Shaping a nanobody against a bacterial Nif11 domain

The surface that our nanobody covered lay mainly along a short helix and the loop after it, a mix of aromatic and charged side chains on a bacterial Nif11 domain-containing protein. Every structure and binding outcome here was computed, and none was measured.

The target sequence: MPQDSVEKFLGRLITDDDFRDQFKKNLARVCFEHGFDLTHAEQDIIQRLDPNHFVYLSNQIDKGIKRSRNSINNILKN

The starting nanobody: QVQLVESGGGLVQAGGSLRLSCAASGRLPSNTNIGWFRQAPGKERDIVAAIFLGSGRTYYADSVKGRFTISRDNAKNTVYLQMNSLKPEDTAVYYCNAHSGGDGDPYSYSSWGQGTQVTVSS

In silico complex, binder last:
């Protein structure tokens, strides 16, 4: 479902520091590699998001819930 | 595992056009995404365009928006990259990649073609 992809994308911005650092630089790549199938309207909205708004929430989350940097690197190596 | 073969590269003058093809030799699951990537000498391989085969939705790198169009022909099991208004900085080896699954999916896969050279002369 497109809504599921948006929800997973937004959650990923909170849980994954490397993803948050990369998504504005190369949205096509992150969506391709992570399988986020977004509508054109959703892509436009996401491209305008301020990643700093998610940093605060990310810092409030238990580190055991957050993704490690190795997970992202492993995906890129495939 | 799906095998991919790129074709359609070559030498073209700036302002010209080329159409690349990515032909798959096996069945592509409906959740497969096809991406075109390029790598210039001394640079990392990076995405140019992608198509999600399940939805038909497309993505483009900012550097190619409005010039390149990704499309597919389901009857031929082939994905195309139409490249218009080519610039010397588009010179690279172009690869297609079939990718399925997300982070942590034990059944995810990624398969690369061998590449096709595109050279854009000034």
């Amino acid at each position: 479902m497109p809504q599921d992809s948006v929800e997973k994308f937004l959650g990923r911005l909170i849980t994954d520091d490397d993803f948050r650092d990369q998504f504005k630089k190369n949205l096509a790549r992150v969506c391709f590699e992570h399988g986020f199938d977004l509508t054109h309207a959703e892509q436009d909205i996401i491209q305008r998001l301020d990643p700093n708004h998610f940093v605060y929430l990310s810092n409030q989350i238990d580190k055991g819930i957050k993704r490690s940097r190795n997970s992202i690197n492993n995906i890129l190596k495939n | 595992q799906v095998q991919l073969v790129e074709s359609g590269g070559g030498l073209v003058q700036a302002g010209g056009s080329l159409r690349l093809s990515c032909a798959a030799s096996g069945r592509l699951p409906s959740n497969t995404n096809i991406g075109w990537f390029r790598q210039a000498p001394g640079k990392e391989r990076d995405i140019v365009a992608a198509i999600f085969l399940g939805s038909g939705r497309t993505y483009y790198a900012d550097s190619v928006k409005g010039r390149f169009t990704i499309s597919r022909d389901n009857a031929k099991n082939t994905v195309y990259l139409q490249m218009n208004s080519l610039k010397p900085e588009d010179t690279a080896v172009y690869y297609c990649n079939a990718h399925s699954g997300g982070d942590g999916d034990p059944y995810s896969y990624s398969s690369w073609g061998q590449g096709t050279q595109v050279t854009v002369s000034s």

Numbering ran sequentially along each chain, with no antibody scheme. At the start, binder N33, F37, I47, A50, N97 and H99 surrounded target F32, while the binder's CDR2 lay along the target loop around D37. Each trial applied mutations to the incumbent, the best design so far.

In the first trial, the binder bearing G101→A/G102→T/S110→R was predicted to stick about as well as the incumbent. In CDR3, A101 settled against target H34, T102 found no lasting partner and R110 grazed target N78. A new hydrogen bond from binder N33 perhaps offset losses that included binder D103's salt bridge to target R12. We kept the starting design.

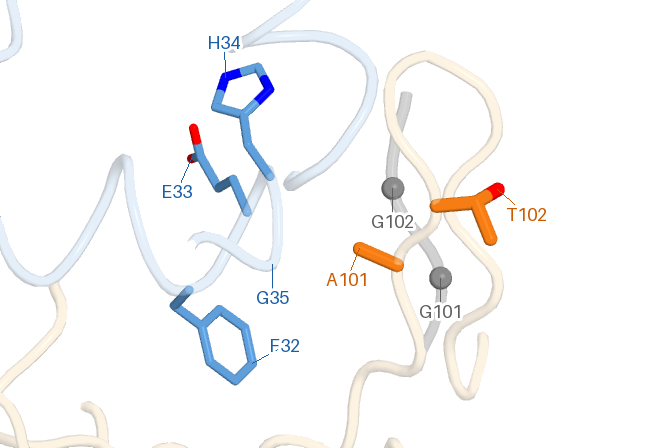
G101→A/G102→T near target E33 and H34, with old side chains gray, new ones orange and target residues blue. Only one of the repeated predictions is pictured each time, with dashes for its possible hydrogen bonds; only those that persist from model to model count as bonds in the text.

With F52→V/R57→F/T58→A, predicted binding went down sharply. No reliable pose emerged, so only the old contacts could guide us. Binder F52 had lain across target G35, F36 and D37, R57 had paired with target D37, and T58 had skimmed target Q43. Shrinking the ring and removing the charge may both have hurt.

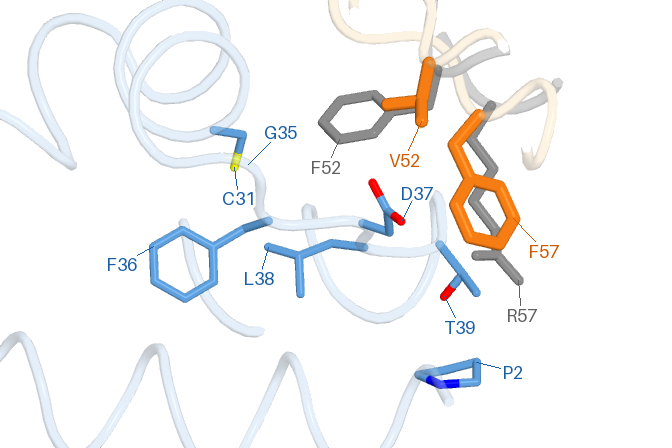
R57→F/F52→V beside target G35, F36, D37 and T39.

In terms of predicted binding, N97→F/H99→N/D103→Y was neither a gain nor a loss. The pose shifted: F97 only brushed target F32, N99 hydrogen-bonded to the backbone of target E33, and Y103 gave up the bonds to target R12 and H34. Those bonds were apparently dispensable here, and the incumbent stayed.

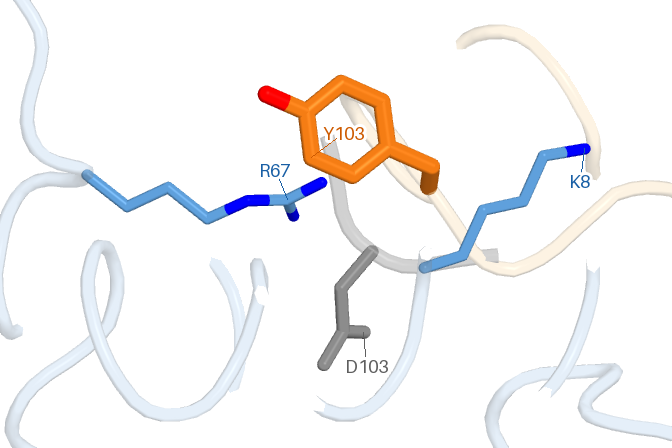
D103→Y near target K8 and R67, with the old binder laid onto the new pose.

A50→M/D103→T/S110→T underperformed the incumbent in the prediction and left the pose uncertain. Binder A50 had sat against target F32, where a long methionine may not have fitted. T103 also removed the charge facing target R12, while binder S110 had held no regular contact.

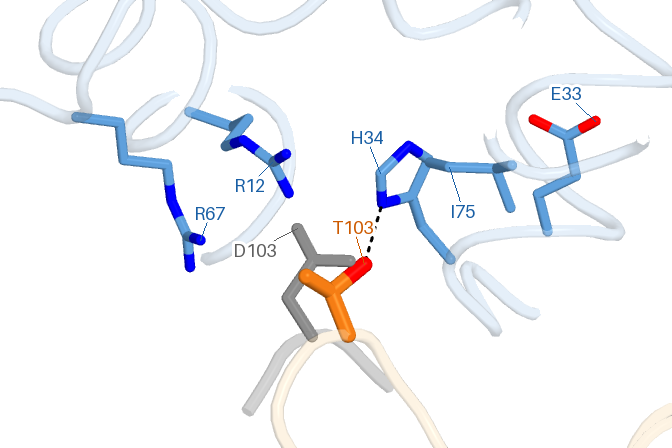
D103→T near target R12 and H34.

G35→R/Y59→D likely disfavored complex formation, and the model found no convincing placement. Binder G35, in CDR1, had only grazed target F32. Binder Y59 had rested on target A28, C31 and Q43 and hydrogen-bonded to the backbone of target F36 and L38. A charged aspartate may have been costly to bury there.

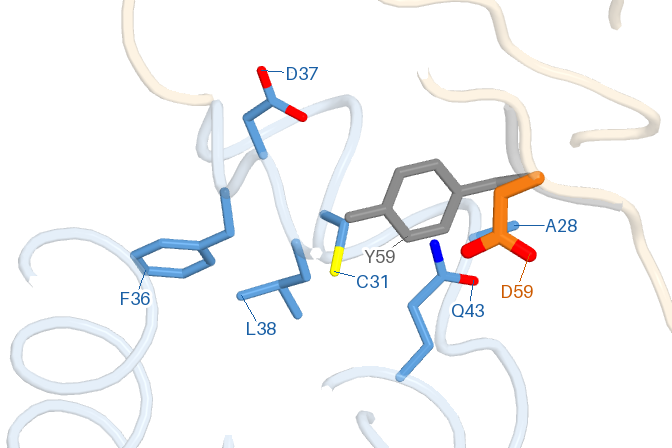
Y59→D near target A28, C31 and Q43, with the variant laid onto the earlier pose.

When the binder took on F52→I/R57→F/G101→Y, the result was a predicted loss of binding, without a dependable pose. Isoleucine kept position 52 hydrophobic but lacked a flat face for the target loop, and F57 could not pair with target D37. Tyrosine also added bulk where glycine had skimmed target E33.

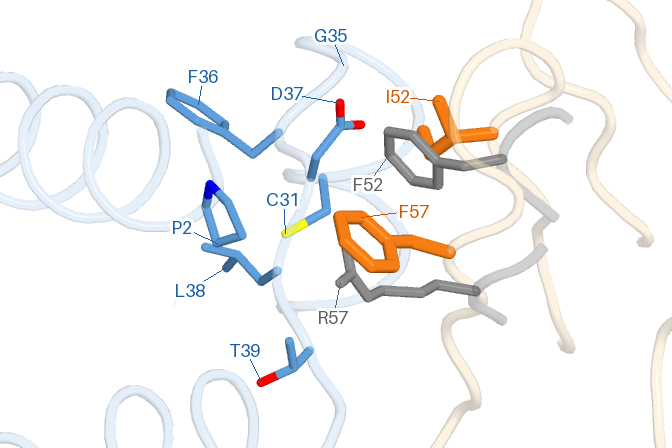
F52→I/R57→F along target G35, F36 and D37.

The binder bearing A50→I/S55→R was expected to stick far worse than the incumbent. Its pose was unresolved, but both mutations enlarged small contact residues. Isoleucine may have crowded target F32, and arginine, despite its complementary charge, may have been too long to replace serine's hydrogen bond to target D37.

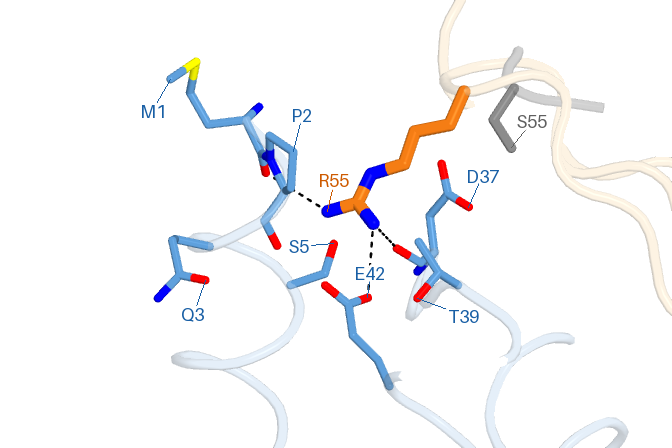
S55→R near target D37 and T39.

With G35→L/S55→R/R57→Y, computed binding fell steeply, and no trustworthy pose remained. Leucine added bulk near target F32, while both polar partners of target D37 were replaced. Moving the arginine from binder position 57 to 55 did not appear to preserve that grip.

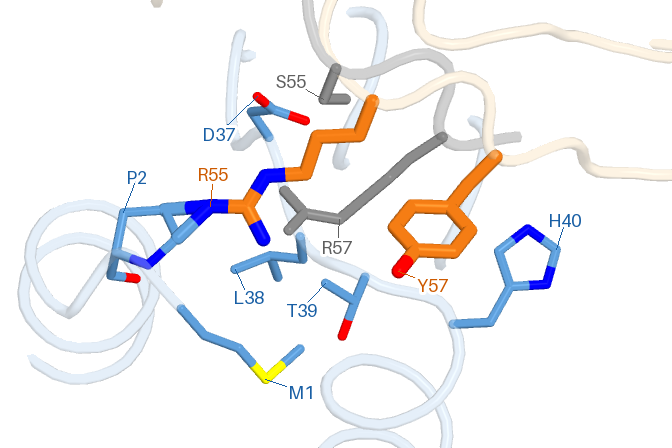
R57→Y/S55→R near target D37, L38 and T39.

S55→P/R57→P/Y59→R was a large step backward in predicted binding, with no firm pose. Prolines could offer target D37 neither a hydrogen bond nor a charge, and they may have distorted CDR2. R59 also put a charge where the tyrosine ring had met target A28 and C31.

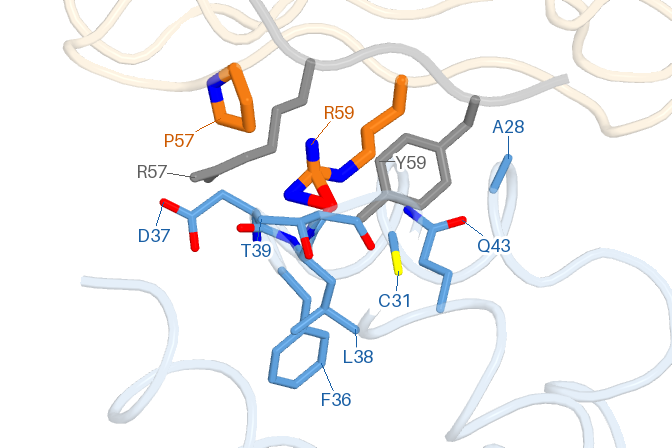
Y59→R/R57→P near target A28, C31, D37 and Q43.

Against the incumbent, G35→Q/F52→V fell far short in the prediction. Glutamine introduced a polar side chain near target F32, and valine probably covered less of target G35, F36 and D37 than the ring had. The pose was too uncertain to confirm either effect.

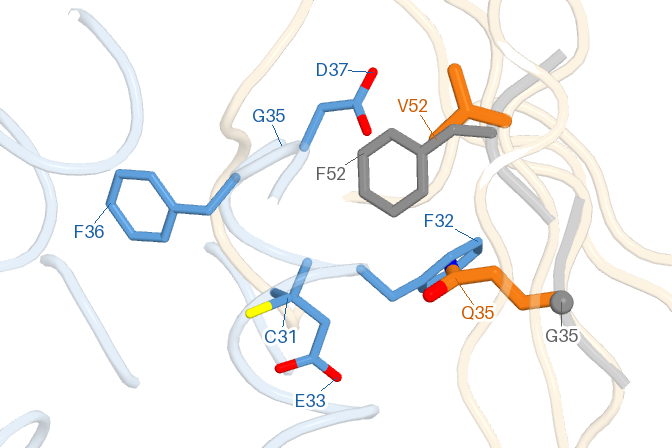
F52→V/G35→Q near target F32, G35 and F36, with the variant laid onto the earlier pose.

N33→R/G35→R likely favored complex formation, and it became the incumbent. Binder N33 had simply leaned on target F32. R33 lay against target F32 and G35 and hydrogen-bonded to the backbone of target F32 and E33, a job suited to its long stem and polar tip. Binder R35 made only glancing contacts, so R33 seemed the likelier contributor. The pose also moved, bringing binder F52 onto target F32 and taking binder F37 off it.

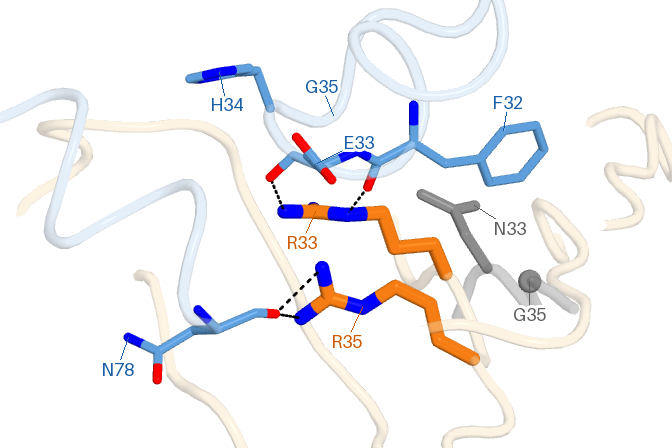
N33→R/G35→R around target F32, E33 and G35.

Giving this binder P29→S/F52→L/D103→Y brought a large predicted loss and no credible pose. Binder P29 had lacked a stable contact, but F52 had by then covered target F32 as well as the loop. Y103 removed contacts with target R12, H34 and I75, yet had been tolerated in the third trial, so suspicion fell more on L52.

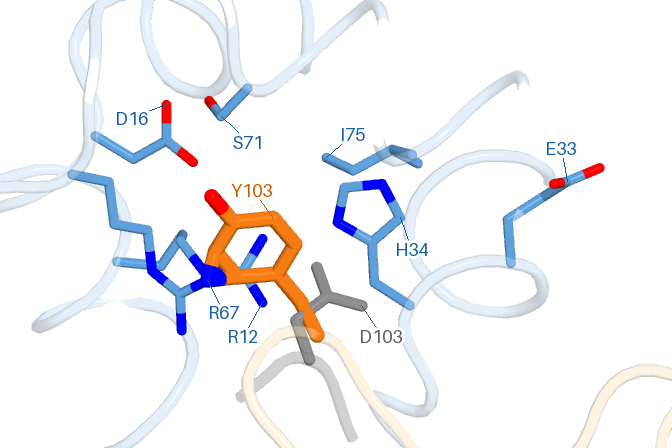
D103→Y near target R12, H34 and I75.

The binder bearing R35→K/A50→F/D103→E was predicted to stick far less well, and could not be placed reliably. K35 and E103 kept their charges, though glutamate's extra length might have upset the pairing with target R12. The more drastic mutation put a ring at binder position 50, where it may have collided with target F32.

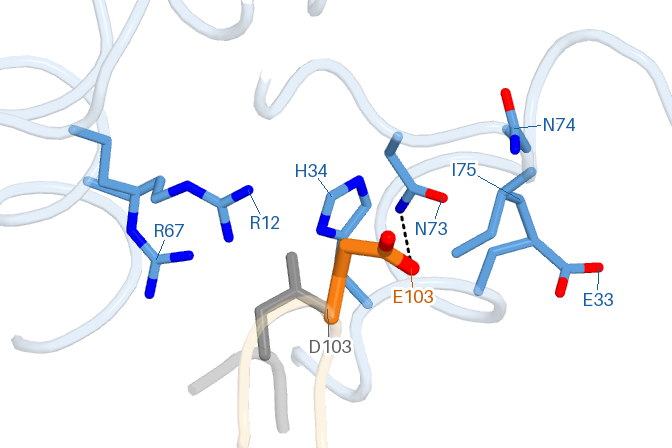
D103→E near target R12, H34 and I75.

With I34→M/H99→L, modelled binding went down. Binder position 34 stayed out of contact, and L99 merely brushed target E33 and I75, where histidine had made no lasting contact in the incumbent. Binder D46 lost its salt bridge to target R29, and binder D103 left target I75. The contacts did not show which mutation was responsible.

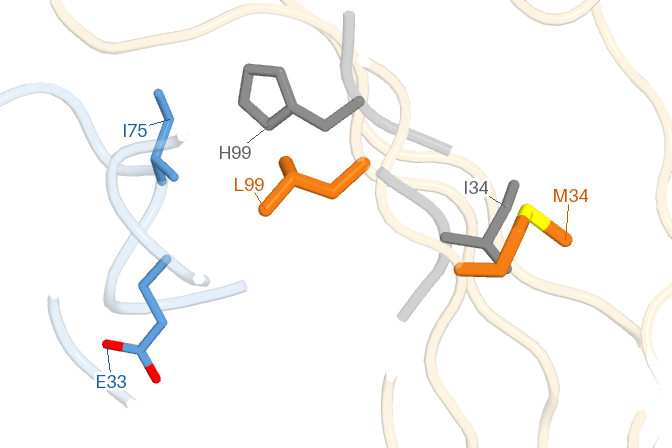
H99→L/I34→M with target E33 and I75.

In terms of predicted binding, R35→G/Y59→S/H99→L was a large improvement, and we carried it forward. In a shifted pose, L99 nestled against target F32, E33, I75 and L76, a largely hydrophobic patch that suited leucine. S59 kept only target A28 among the tyrosine's partners. Binder F37 returned to target F32 and reached L76, and binder D46 regained a hydrogen bond to target N26. Restoring glycine and trimming the tyrosine may have let the leucine seat as it had not in the previous trial, but no mutation was tested alone.

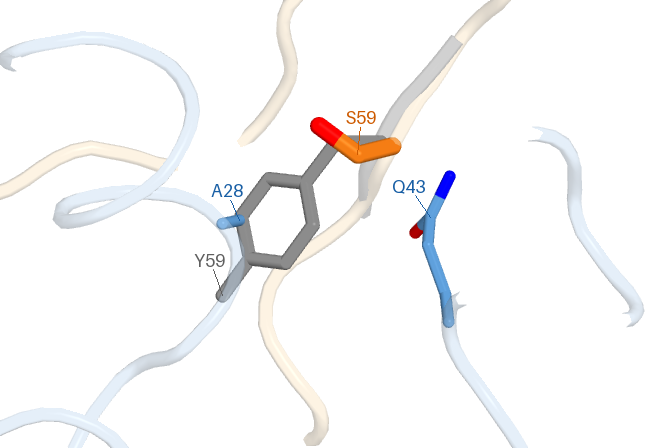
Y59→S near target A28 and Q43, with the old binder laid onto the new pose.

G35→V/F52→V/S100→K heavily underperformed the new incumbent in the prediction, leaving no clear pose. V35 added bulk near target F32, V52 removed the ring from the target loop, and K100 placed a charge where serine had grazed the hydrophobic target I75. Any of these could have contributed.

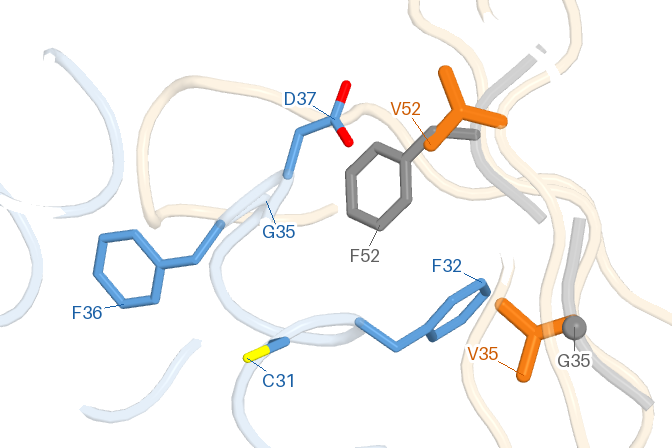
F52→V/G35→V near target F32, G35 and F36, with the variant laid onto the earlier pose.

G35→R/F52→V/Y109→F likely disfavored complex formation strongly, and its pose was unsettled. Binder Y109 had only skimmed target I75 and lost just a hydroxyl. Binder R35 had been tolerated earlier, though in a different pose, so losing F52's cover over the target loop was again a plausible cause.

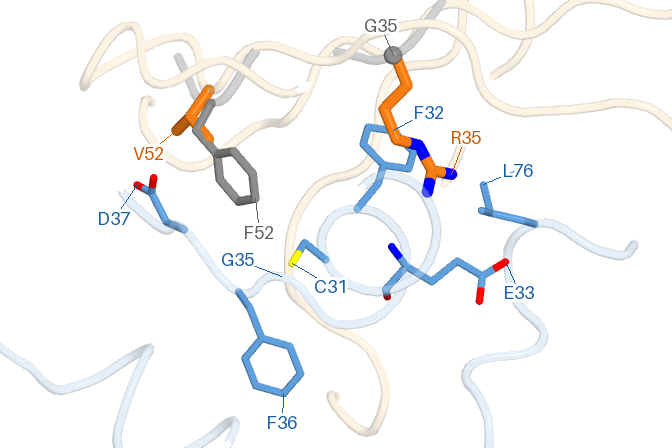
F52→V/G35→R near target F32, G35 and F36, with the variant laid onto the earlier pose.

The best design overall came from the fifteenth trial and differed from the start by N33→R/Y59→S/H99→L. Its predicted binding was far better, although confidence in the modelled interface was only moderate.

The final sequence: QVQLVESGGGLVQAGGSLRLSCAASGRLPSNTRIGWFRQAPGKERDIVAAIFLGSGRTSYADSVKGRFTISRDNAKNTVYLQMNSLKPEDTAVYYCNALSGGDGDPYSYSSWGQGTQVTVSS

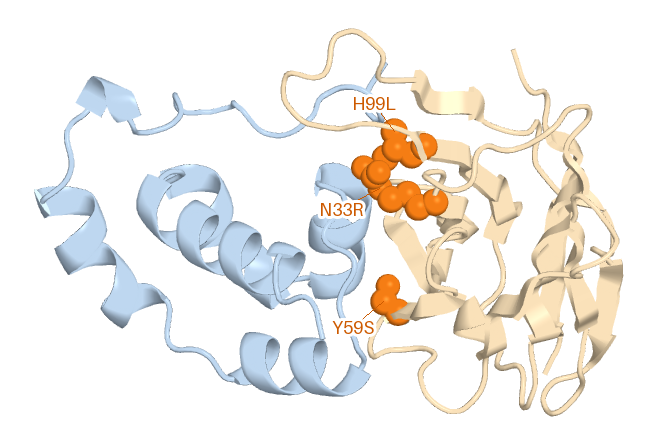
The whole final complex, with the target pale blue, the binder pale orange and side chains that differ from the start as orange spheres.

So what did this target want? The predictions favored enclosing target F32 with hydrophobic binder residues F37, I47, A50 and L99, with F37 and L99 also reaching target L76, and R33 bonding to the nearby target backbone. They favored a flat F52 on the target loop, S55 and R57 as polar partners for target D37, and an acidic D46 facing target R29. The best design had small residues at binder positions 35 and 59, while D103 appeared more negotiable.

The predictions argued against replacing binder F52 with an aliphatic residue, enlarging A50, disturbing S55 or R57, or putting a charge at binder position 59. Every such variant fared worse, though always alongside other mutations, so these remained inferences.